Student: The target is the A-type ATP synthase subunit F from the TACK group.
Target sequence: MHIALVGDYDTVIGFKLAGVSRAYTVSNASEAENIIRKLSRDPDIAIIVVTESIASQIRDFLRQFYEKTRPVIVEVPDKRGPVPTVEFVKDLIRRTVGVEIIFG
Starting design, our first baseline: NDEELVKDTKEQLAAIAELKENMDKRVEEVEDPEKKKALKKWAFNLLLRMVQRVVEVFAANIDKYSEEDKKEIAKMMLDFLDDLEESAKQ

Predicted complex (target, then binder):
């Protein structure tokens, strides 16, 4: 199972260096939508990462995929922005399943 | 029975774990201390956002998971986050 990335040239190069072979450089909304649509139908793709610069151009298009349980869409900033803390995400997990089910 | 949903969730977490392993290796290859620090921070934030999104999808569909699957998946998520925190301390 693989992670795919759709984004700007510099981010794509970084992901490819990290071993993500399914990284696609796009320069406009039409290219991004076409590639994401194709990736969303690929059974080997578990997660699609979209850089913020691209995501901002296709916001309405991306919303249709947020309801899907597969693939999961992840937007990442190509600039500084708020990020969750590890404890915030741990708390979300605990509230989702309940403390008793985890520690039982 | 939502066996495909459970499989999808587990595959998403496994893909994130594999990406973390590859990024950890890439970070160790960087010689420039400032570039290394920047890559570590970037990788940490990316991986954390990926897990957050998988958790959000899990939460939105929580009624479709058995109690046993909820327990197993939550443990996988918490274990990964512990590993991620440990890597960040180095």
């Amino acid at each position: 199972m693989h992670i795919a990335l759709v984004g700007d040239y510099d981010t794509v190069i970084g992901f490819k260096l990290a071993g993500v072979s399914r990284a696609y450089t796009v320069s406009n909304a039409s290219e991004a939508e076409n590639i994401i649509r194709k990736l969303s139908r690929d059974p080997d793709i578990a997660i699609i990462v979209v850089t913020e610069s691209i995501a901002s151009q296709i916001r309405d298009f991306l919303r249709q995929f947020y309801e899907k349980t597969r693939p999961v869409i992840v937007e990442v900033p190509d600039k500084r922005g708020p990020v969750p803390t590890v404890e915030f995400v741990k708390d979300l997990i605990r509230r989702t399943v309940g403390v008793e089910i985890i520690f039982g | 029975n939502d066996e495909e949903l459970v499989k999808d969730t587990k595959e998403q977490l496994a893909a994130i774990a594999e990406l973390k392993e590859n990024m950890d290796k890439r970070v160790e290859e960087v010689e420039d201390p400032e570039k290394k620090k920047a890559l570590k921070k970037w990788a940490f934030n990316l991986l954390l956002r990926m897990v957050q999104r998988v958790v959000e999808v899990f939460a939105a569909n929580i009624d479709k998971y058995s109690e046993e699957d909820k327990k197993e998946i939550a443990k996988m998520m918490l274990d990964f986050l512990d590993d991620l925190e440990e890597s960040a301390k180095q």

Tutor: The structures are predicted, and so is every verdict on binding, which comes from a score computed on the modelled interface; nothing here is measured.

Student: The first candidate has L to Y at position 48. That leucine sits in the binder's helix 2 and touches the target's P84, T85, V86 and V89. What happens?

Tutor: The candidate is inferior by the score, so the baseline keeps L48. Y48 still covers the target's V86 and V89 and hydrogen-bonds to the backbone of T85, but its contact with P84 is gone. Probably a bulky, partly polar ring suits this greasy patch less well than leucine.

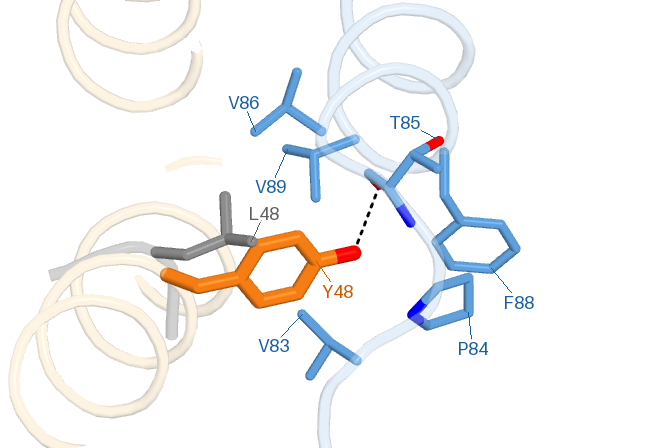
L to Y at position 48, near target residues P84, T85, V86 and V89, with the old side chain gray, the new one orange and the target blue. Dashes in these pictures mark polar contacts in a single prediction; some don't hold up in repeat predictions, and the text doesn't count them.

Student: Next come two mutations together: L to A at position 46 and L to H at position 78. L46, in helix 2, rests on the target's F15 and V76; L78, in helix 3, on its K90 and I93.

Tutor: By the score, this pair is inferior, and neither mutation is kept. A46 reaches only V76, and H78 swaps I93 for I102 while holding K90. Both changes remove greasy surface, a likely cause, though the two effects can't be separated.

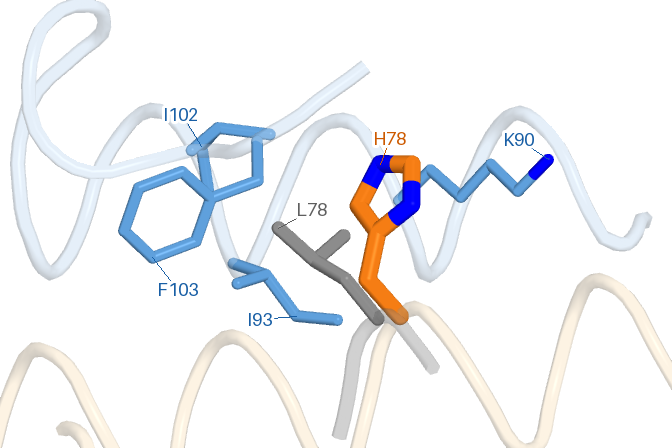
L to H at position 78, beside target residues K90, I93 and I102.

Student: Now D to N at position 8, in helix 1. D8 lies against the target's R70 and forms a salt bridge with it. Does losing the charge matter?

Tutor: The candidate is superior by the score, and N8 joins the baseline. It still touches R70, without the salt bridge, while the binder's R49 gains a hydrogen bond to the backbone of the target's G81. The contacts at position 8 don't explain the gain; they show only that this salt bridge isn't needed for a good score.

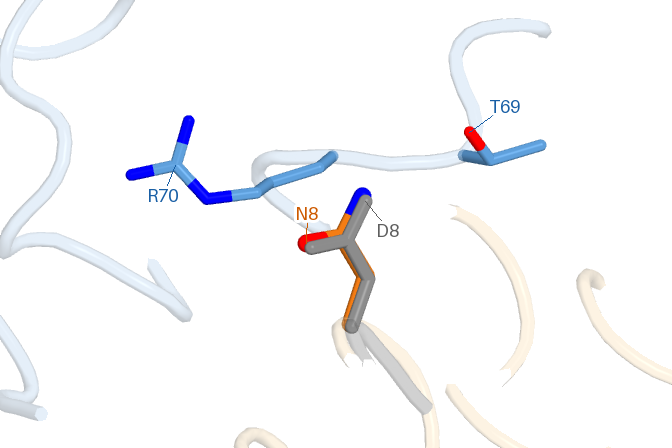
D to N at position 8, with target residues T69 and R70.

Student: Then E to Y at position 11 and L to F at position 46. E11, in helix 1, touches the target's M1, and L46 now touches only F15.

Tutor: This one is inferior by the score, so E11 and L46 stay. Y11 keeps M1, and F46 even adds the target's V49 and V76 to F15. The listed contacts don't account for the drop, and extra contacts evidently don't guarantee a better score.

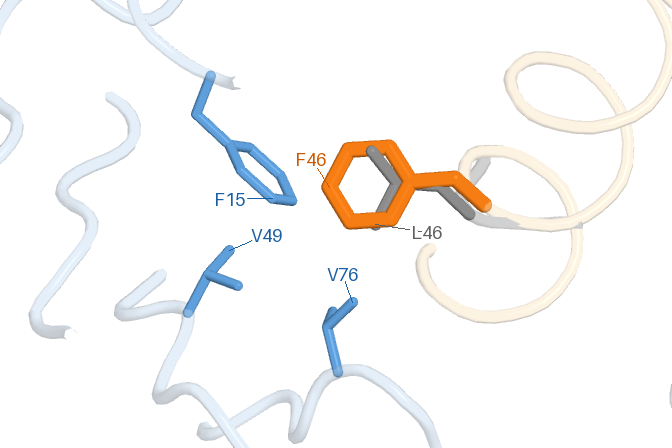
L to F at position 46, facing target residues F15, V49 and V76.

Student: What about V to L at position 55 with D to N at position 82? V55, in helix 2, touches the target's L92 and I93, while D82, in helix 3, has a salt bridge with K90.

Tutor: The two designs are level by the score, and the baseline is unchanged. L55 touches the same two residues, and N82 holds K90 through a hydrogen bond. Both mutations preserve the character of the contact, which may be why little changes.

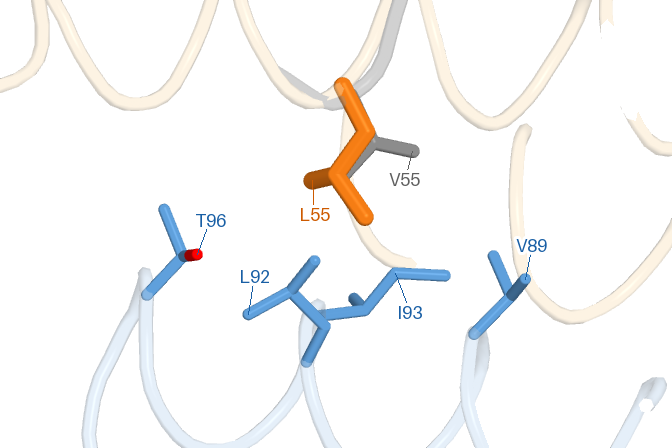
V to L at position 55, close to target residues V89, L92, I93 and T96.

Student: The next candidate pairs R to W at position 49 with D to E at position 82. R49, in helix 2, reaches the target's D78 and P84, with a salt bridge to D78 and hydrogen bonds to the backbone of G81 and P82. D82 is still paired with K90.

Tutor: It scores as inferior, and both original residues remain. W49 lies on the target's P77, V83 and P84 but has none of the arginine's polar links, whereas E82 keeps the salt bridge with K90. Suspicion falls on the uncharged tryptophan, though the pair doesn't isolate it.

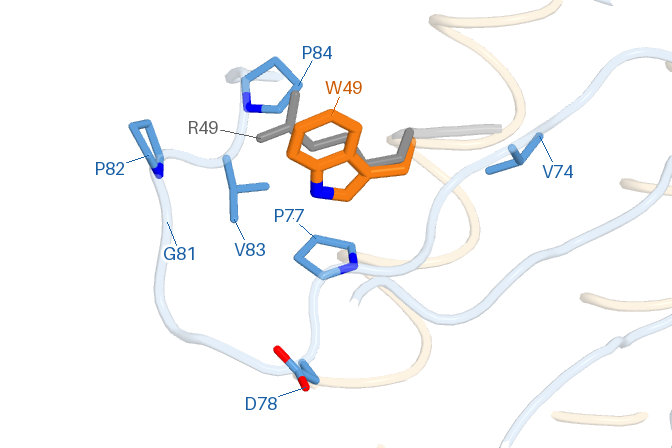
R to W at position 49, with target residues P77, D78, G81, P82, V83 and P84.

Student: Three mutations follow: R to M at position 53, E to Q at position 67 and K to G at position 70. R53, in helix 2, touches the target's Y66 and V74 and hydrogen-bonds to the backbone of I73. In helix 3, E67 only grazes I101, and K70 rests on it.

Tutor: The triple is inferior by the score; none of it is carried forward. M53 keeps only V74, Q67 has no lasting contact, and G70 merely brushes V97. Methionine can't replace arginine's hydrogen bond, and glycine has no side chain to reach with, so either could contribute.

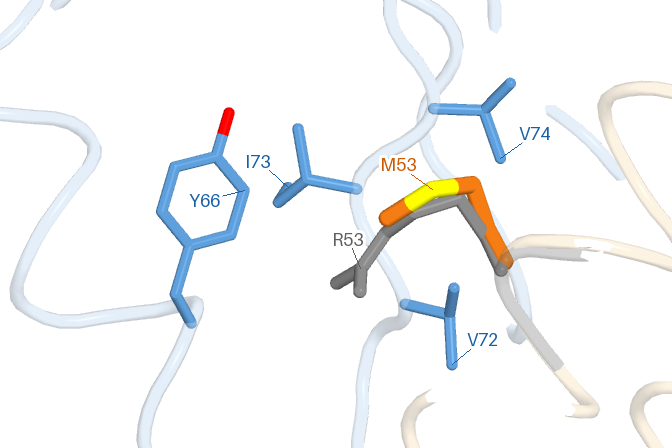
R to M at position 53, near target residues Y66, V72, I73 and V74.

Student: Another triple: E to D at position 18, L to G at position 46 and N to H at position 61. E18, in helix 1, and N61, in helix 2, have only slight contact with the target's M1 and T69 respectively. L46 rests on F15.

Tutor: Again inferior by the score, with the baseline retained. H61 settles on T69, but D18 loses its slight contact and G46 hardly meets V76. Losing the leucine side chain over F15 is a plausible cause, though not an isolated one.

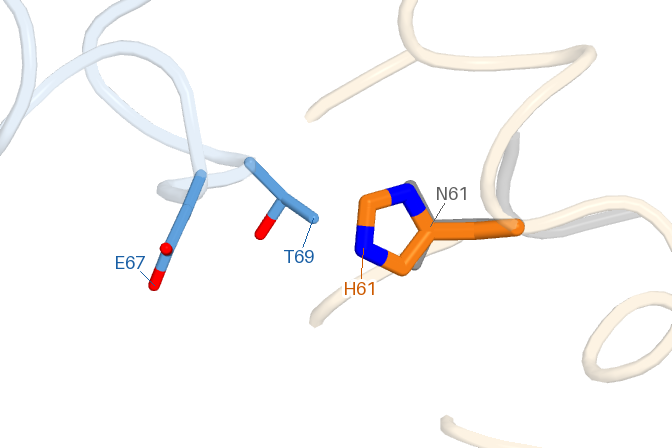
N to H at position 61, by target residues E67 and T69.

Student: Next, L to I at position 19 and E to R at position 85. L19, in helix 1, touches the target's I3. E85, in helix 3, touches V86 and has a salt bridge with K90.

Tutor: This candidate is far inferior by the score, so both mutations are dropped. I19 touches I3 and V20. R85 keeps V86 and pairs with the target's E87, but now sits near K90 with the same charge. The binder's R49 also loses its links to D78 and G81. These contacts don't settle which mutation does the damage.

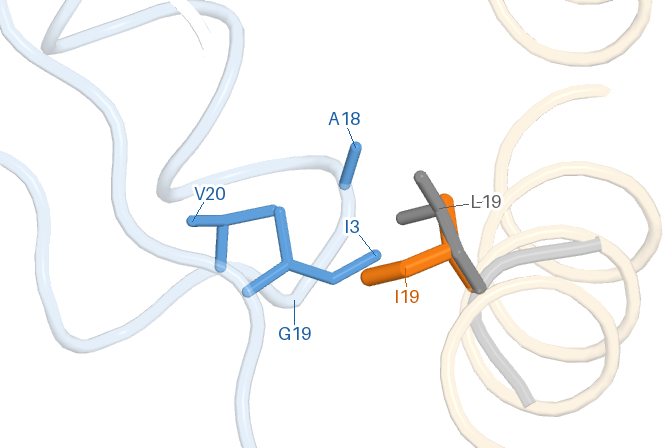
L to I at position 19, around target residues I3, A18, G19 and V20.

Student: Now W to L at position 42 and L to F at position 78. W42, in helix 2, touches the target's F15; L78 touches K90, I93 and I102.

Tutor: Together they are superior by the score, and both enter the baseline. L42 touches G14 as well as F15, and F78 adds R94 to the leucine's contacts. The greasy character survives at both sites, perhaps with a better fit, but the credit can't be divided.

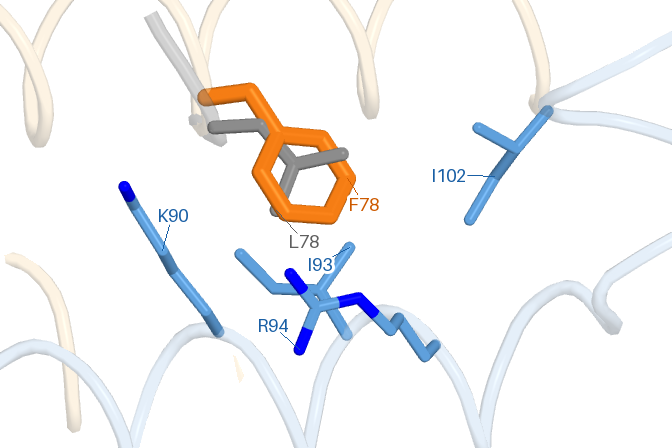
L to F at position 78, against target residues K90, I93, R94 and I102.

Student: Position 85 comes up again, this time alone: E to K. E85 still touches the target's V86 and pairs with K90.

Tutor: On the score there is nothing to choose between them, so E85 stays. K85 keeps V86 and pairs with the target's E87 instead. The new pairing may compensate for the old one. Reversing the charge here is thus a weak explanation, by itself, for the earlier large drop with R85.

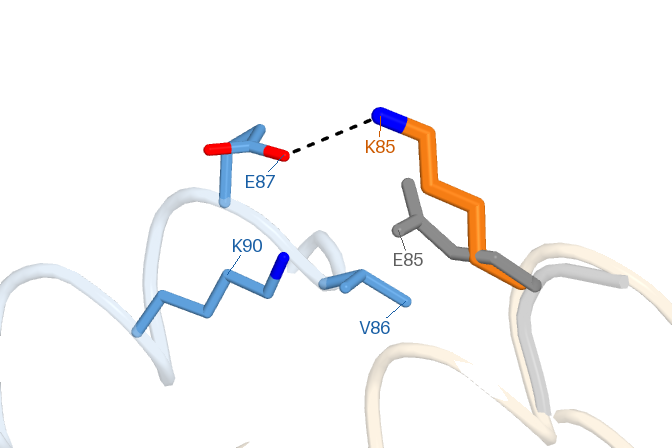
E to K at position 85, with target residues V86, E87 and K90.

Student: And F to L at position 44, in helix 2, where the phenylalanine touches the target's V86?

Tutor: The score barely distinguishes the two, and F44 remains. L44 has no lasting target contact, presumably because it is smaller, so the touch on V86 seems to contribute little.

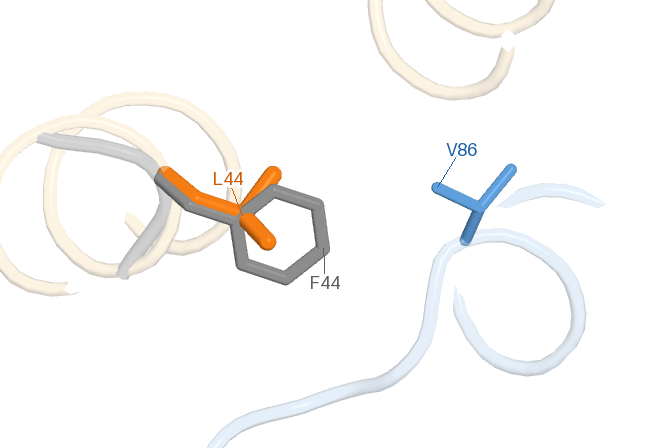
F to L at position 44, beside target residue V86.

Student: The next pair is K to P at position 35 and L to F at position 81. K35, in helix 2, has no lasting target contact. L81, in helix 3, covers V86, V89 and K90.

Tutor: The pair is inferior by the score, leaving the baseline as it was. P35 touches nothing either, while F81 adds I93; elsewhere, the salt bridge between the binder's D82 and the target's K90 disappears. Proline tends to disturb helices, which may matter, but the larger ring at position 81 isn't cleared.

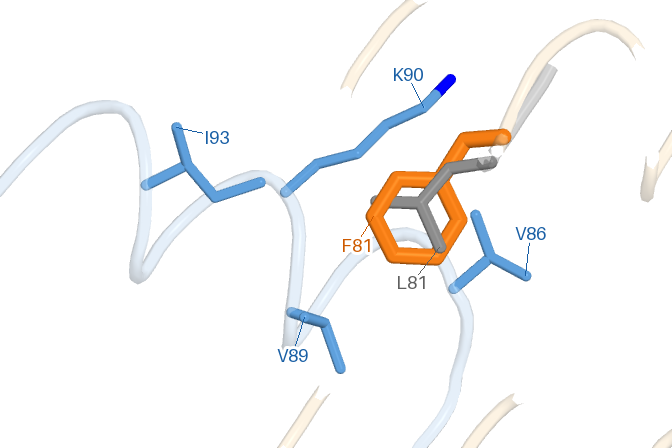
L to F at position 81, among target residues V86, V89, K90 and I93.

Student: Then L to S at position 39, L to A at position 42 and N to F at position 61, all in helix 2. L39 touches the target's L17 and A18, L42 touches G14 and F15, and N61 grazes T69.

Tutor: By the score, the triple is far inferior and is discarded. S39 and A42 have no lasting target contact, though F61 rests on T69. The likely reason is that two greasy anchors are lost together.

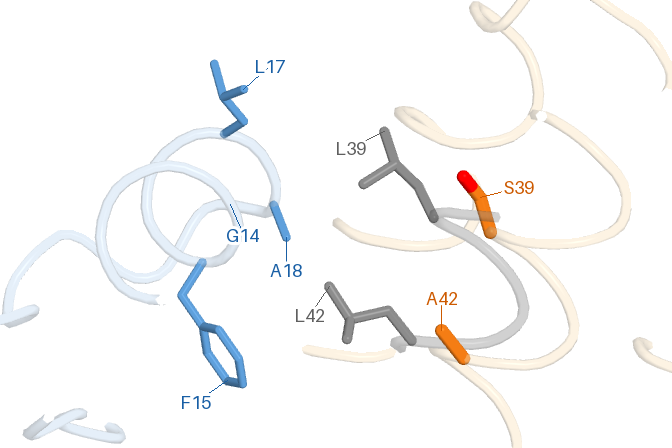
L to S at position 39 and L to A at position 42, near target residues G14, F15, L17 and A18.

Student: What of R to D at position 49 with I to L at position 62? R49 touches D78, V83 and P84, pairs with D78 and hydrogen-bonds to the backbone of G81, though it sits near the like-charged R80. I62, in helix 2, touches T96.

Tutor: That is inferior by the score, and the baseline holds. L62 still touches T96, but D49 only skims the target. A short, negative side chain can't pair with D78, which probably hurts.

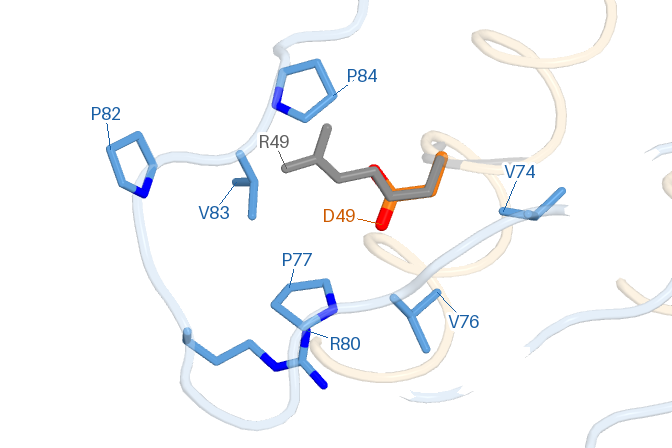
R to D at position 49, with target residues V74, V76, P77, R80, P82, V83 and P84.

Student: Three more: L to Q at position 19, N to E at position 22 and R to Y at position 53. L19 touches I3 and V20, N22 hydrogen-bonds to the backbone of G19, and R53 holds Y66, V74 and the backbone of I73.

Tutor: The trio is superior by the score and is carried forward. Q19 keeps both contacts and hydrogen-bonds to the backbone of G19. E22 touches G19 and hydrogen-bonds to S21. Y53 covers V72, I73, V74 and D78, with hydrogen bonds to D78 and the backbone of E75. Side chains able to make both polar and nonpolar contacts seem to suit these sites, though the mutations aren't tested singly.

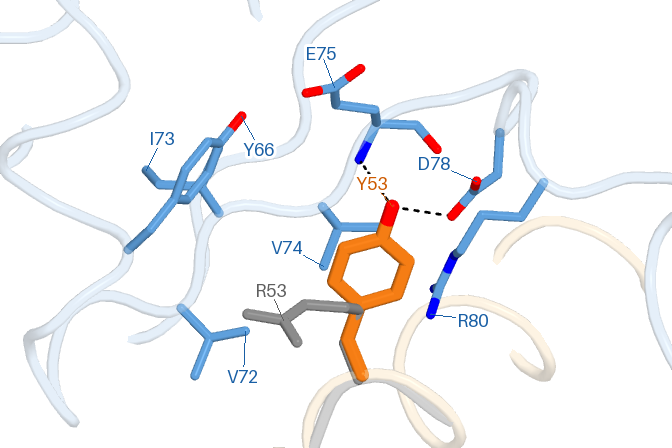
R to Y at position 53, near target residues Y66, V72, I73, V74, E75 and D78.

Student: Now M to L at position 50 and F to L at position 78. M50, in helix 2, touches the target's I3, I47, V49 and V74; F78 touches K90, I93, R94 and I102.

Tutor: The score puts this candidate on a par with the baseline, which keeps M50 and F78. L50 retains I3 and V74, and L78 loses only R94. Greasy side chains of either shape appear acceptable.

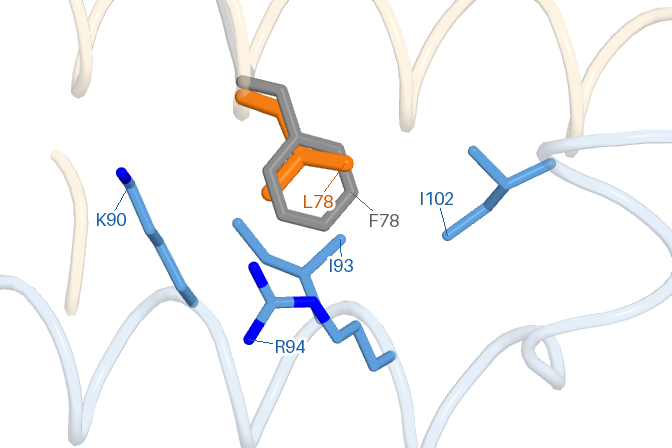
F to L at position 78, with target residues K90, I93, R94 and I102.

Student: Where does that leave the best design?

Tutor: The last baseline is the overall best, far superior to the start by the score. It carries N8, Q19, E22, L42, Y53 and F78.
Final design: NDEELVKNTKEQLAAIAEQKEEMDKRVEEVEDPEKKKALKKLAFNLLLRMVQYVVEVFAANIDKYSEEDKKEIAKMMFDFLDDLEESAKQ

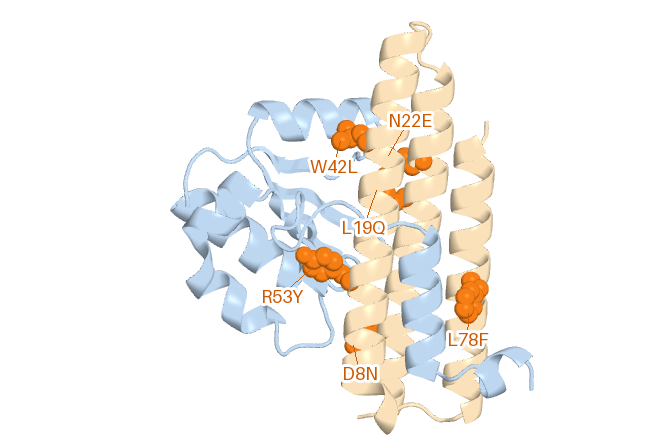
The whole final complex, with the target pale blue, the binder pale orange and the side chains that differ from the start as orange spheres.

Student: So what does this target want from a binder?

Tutor: The predictions favor a greasy stripe along helix 2. Leucine at position 48 is the clearest case, since tyrosine is tested there alone. Leucine at position 46, over F15, outscores alanine, phenylalanine and glycine, but always with other mutations present. Leucines at positions 39 and 42 look valuable near the target's L17, A18, G14 and F15; avoid trimming both.

At the polar edges, keep arginine at position 49, where it can reach D78 and the backbone of G81 and P82; tryptophan and aspartate both come with losses. Tyrosine at position 53 and polar residues at positions 19 and 22 are favored as a group.

On helix 3, position 78 wants a greasy side chain, either leucine or phenylalanine, and position 82 one that can hold K90. Leucine at position 81 is the safer choice, though phenylalanine is tested only alongside a proline.

Some contacts matter less than they look: the salt bridge from position 8 to R70, the one from position 85 to K90, and the touch of F44 on V86 can each go without a lower score. What to avoid is stripping greasy side chains from the center, or judging a mutation by its added contacts alone.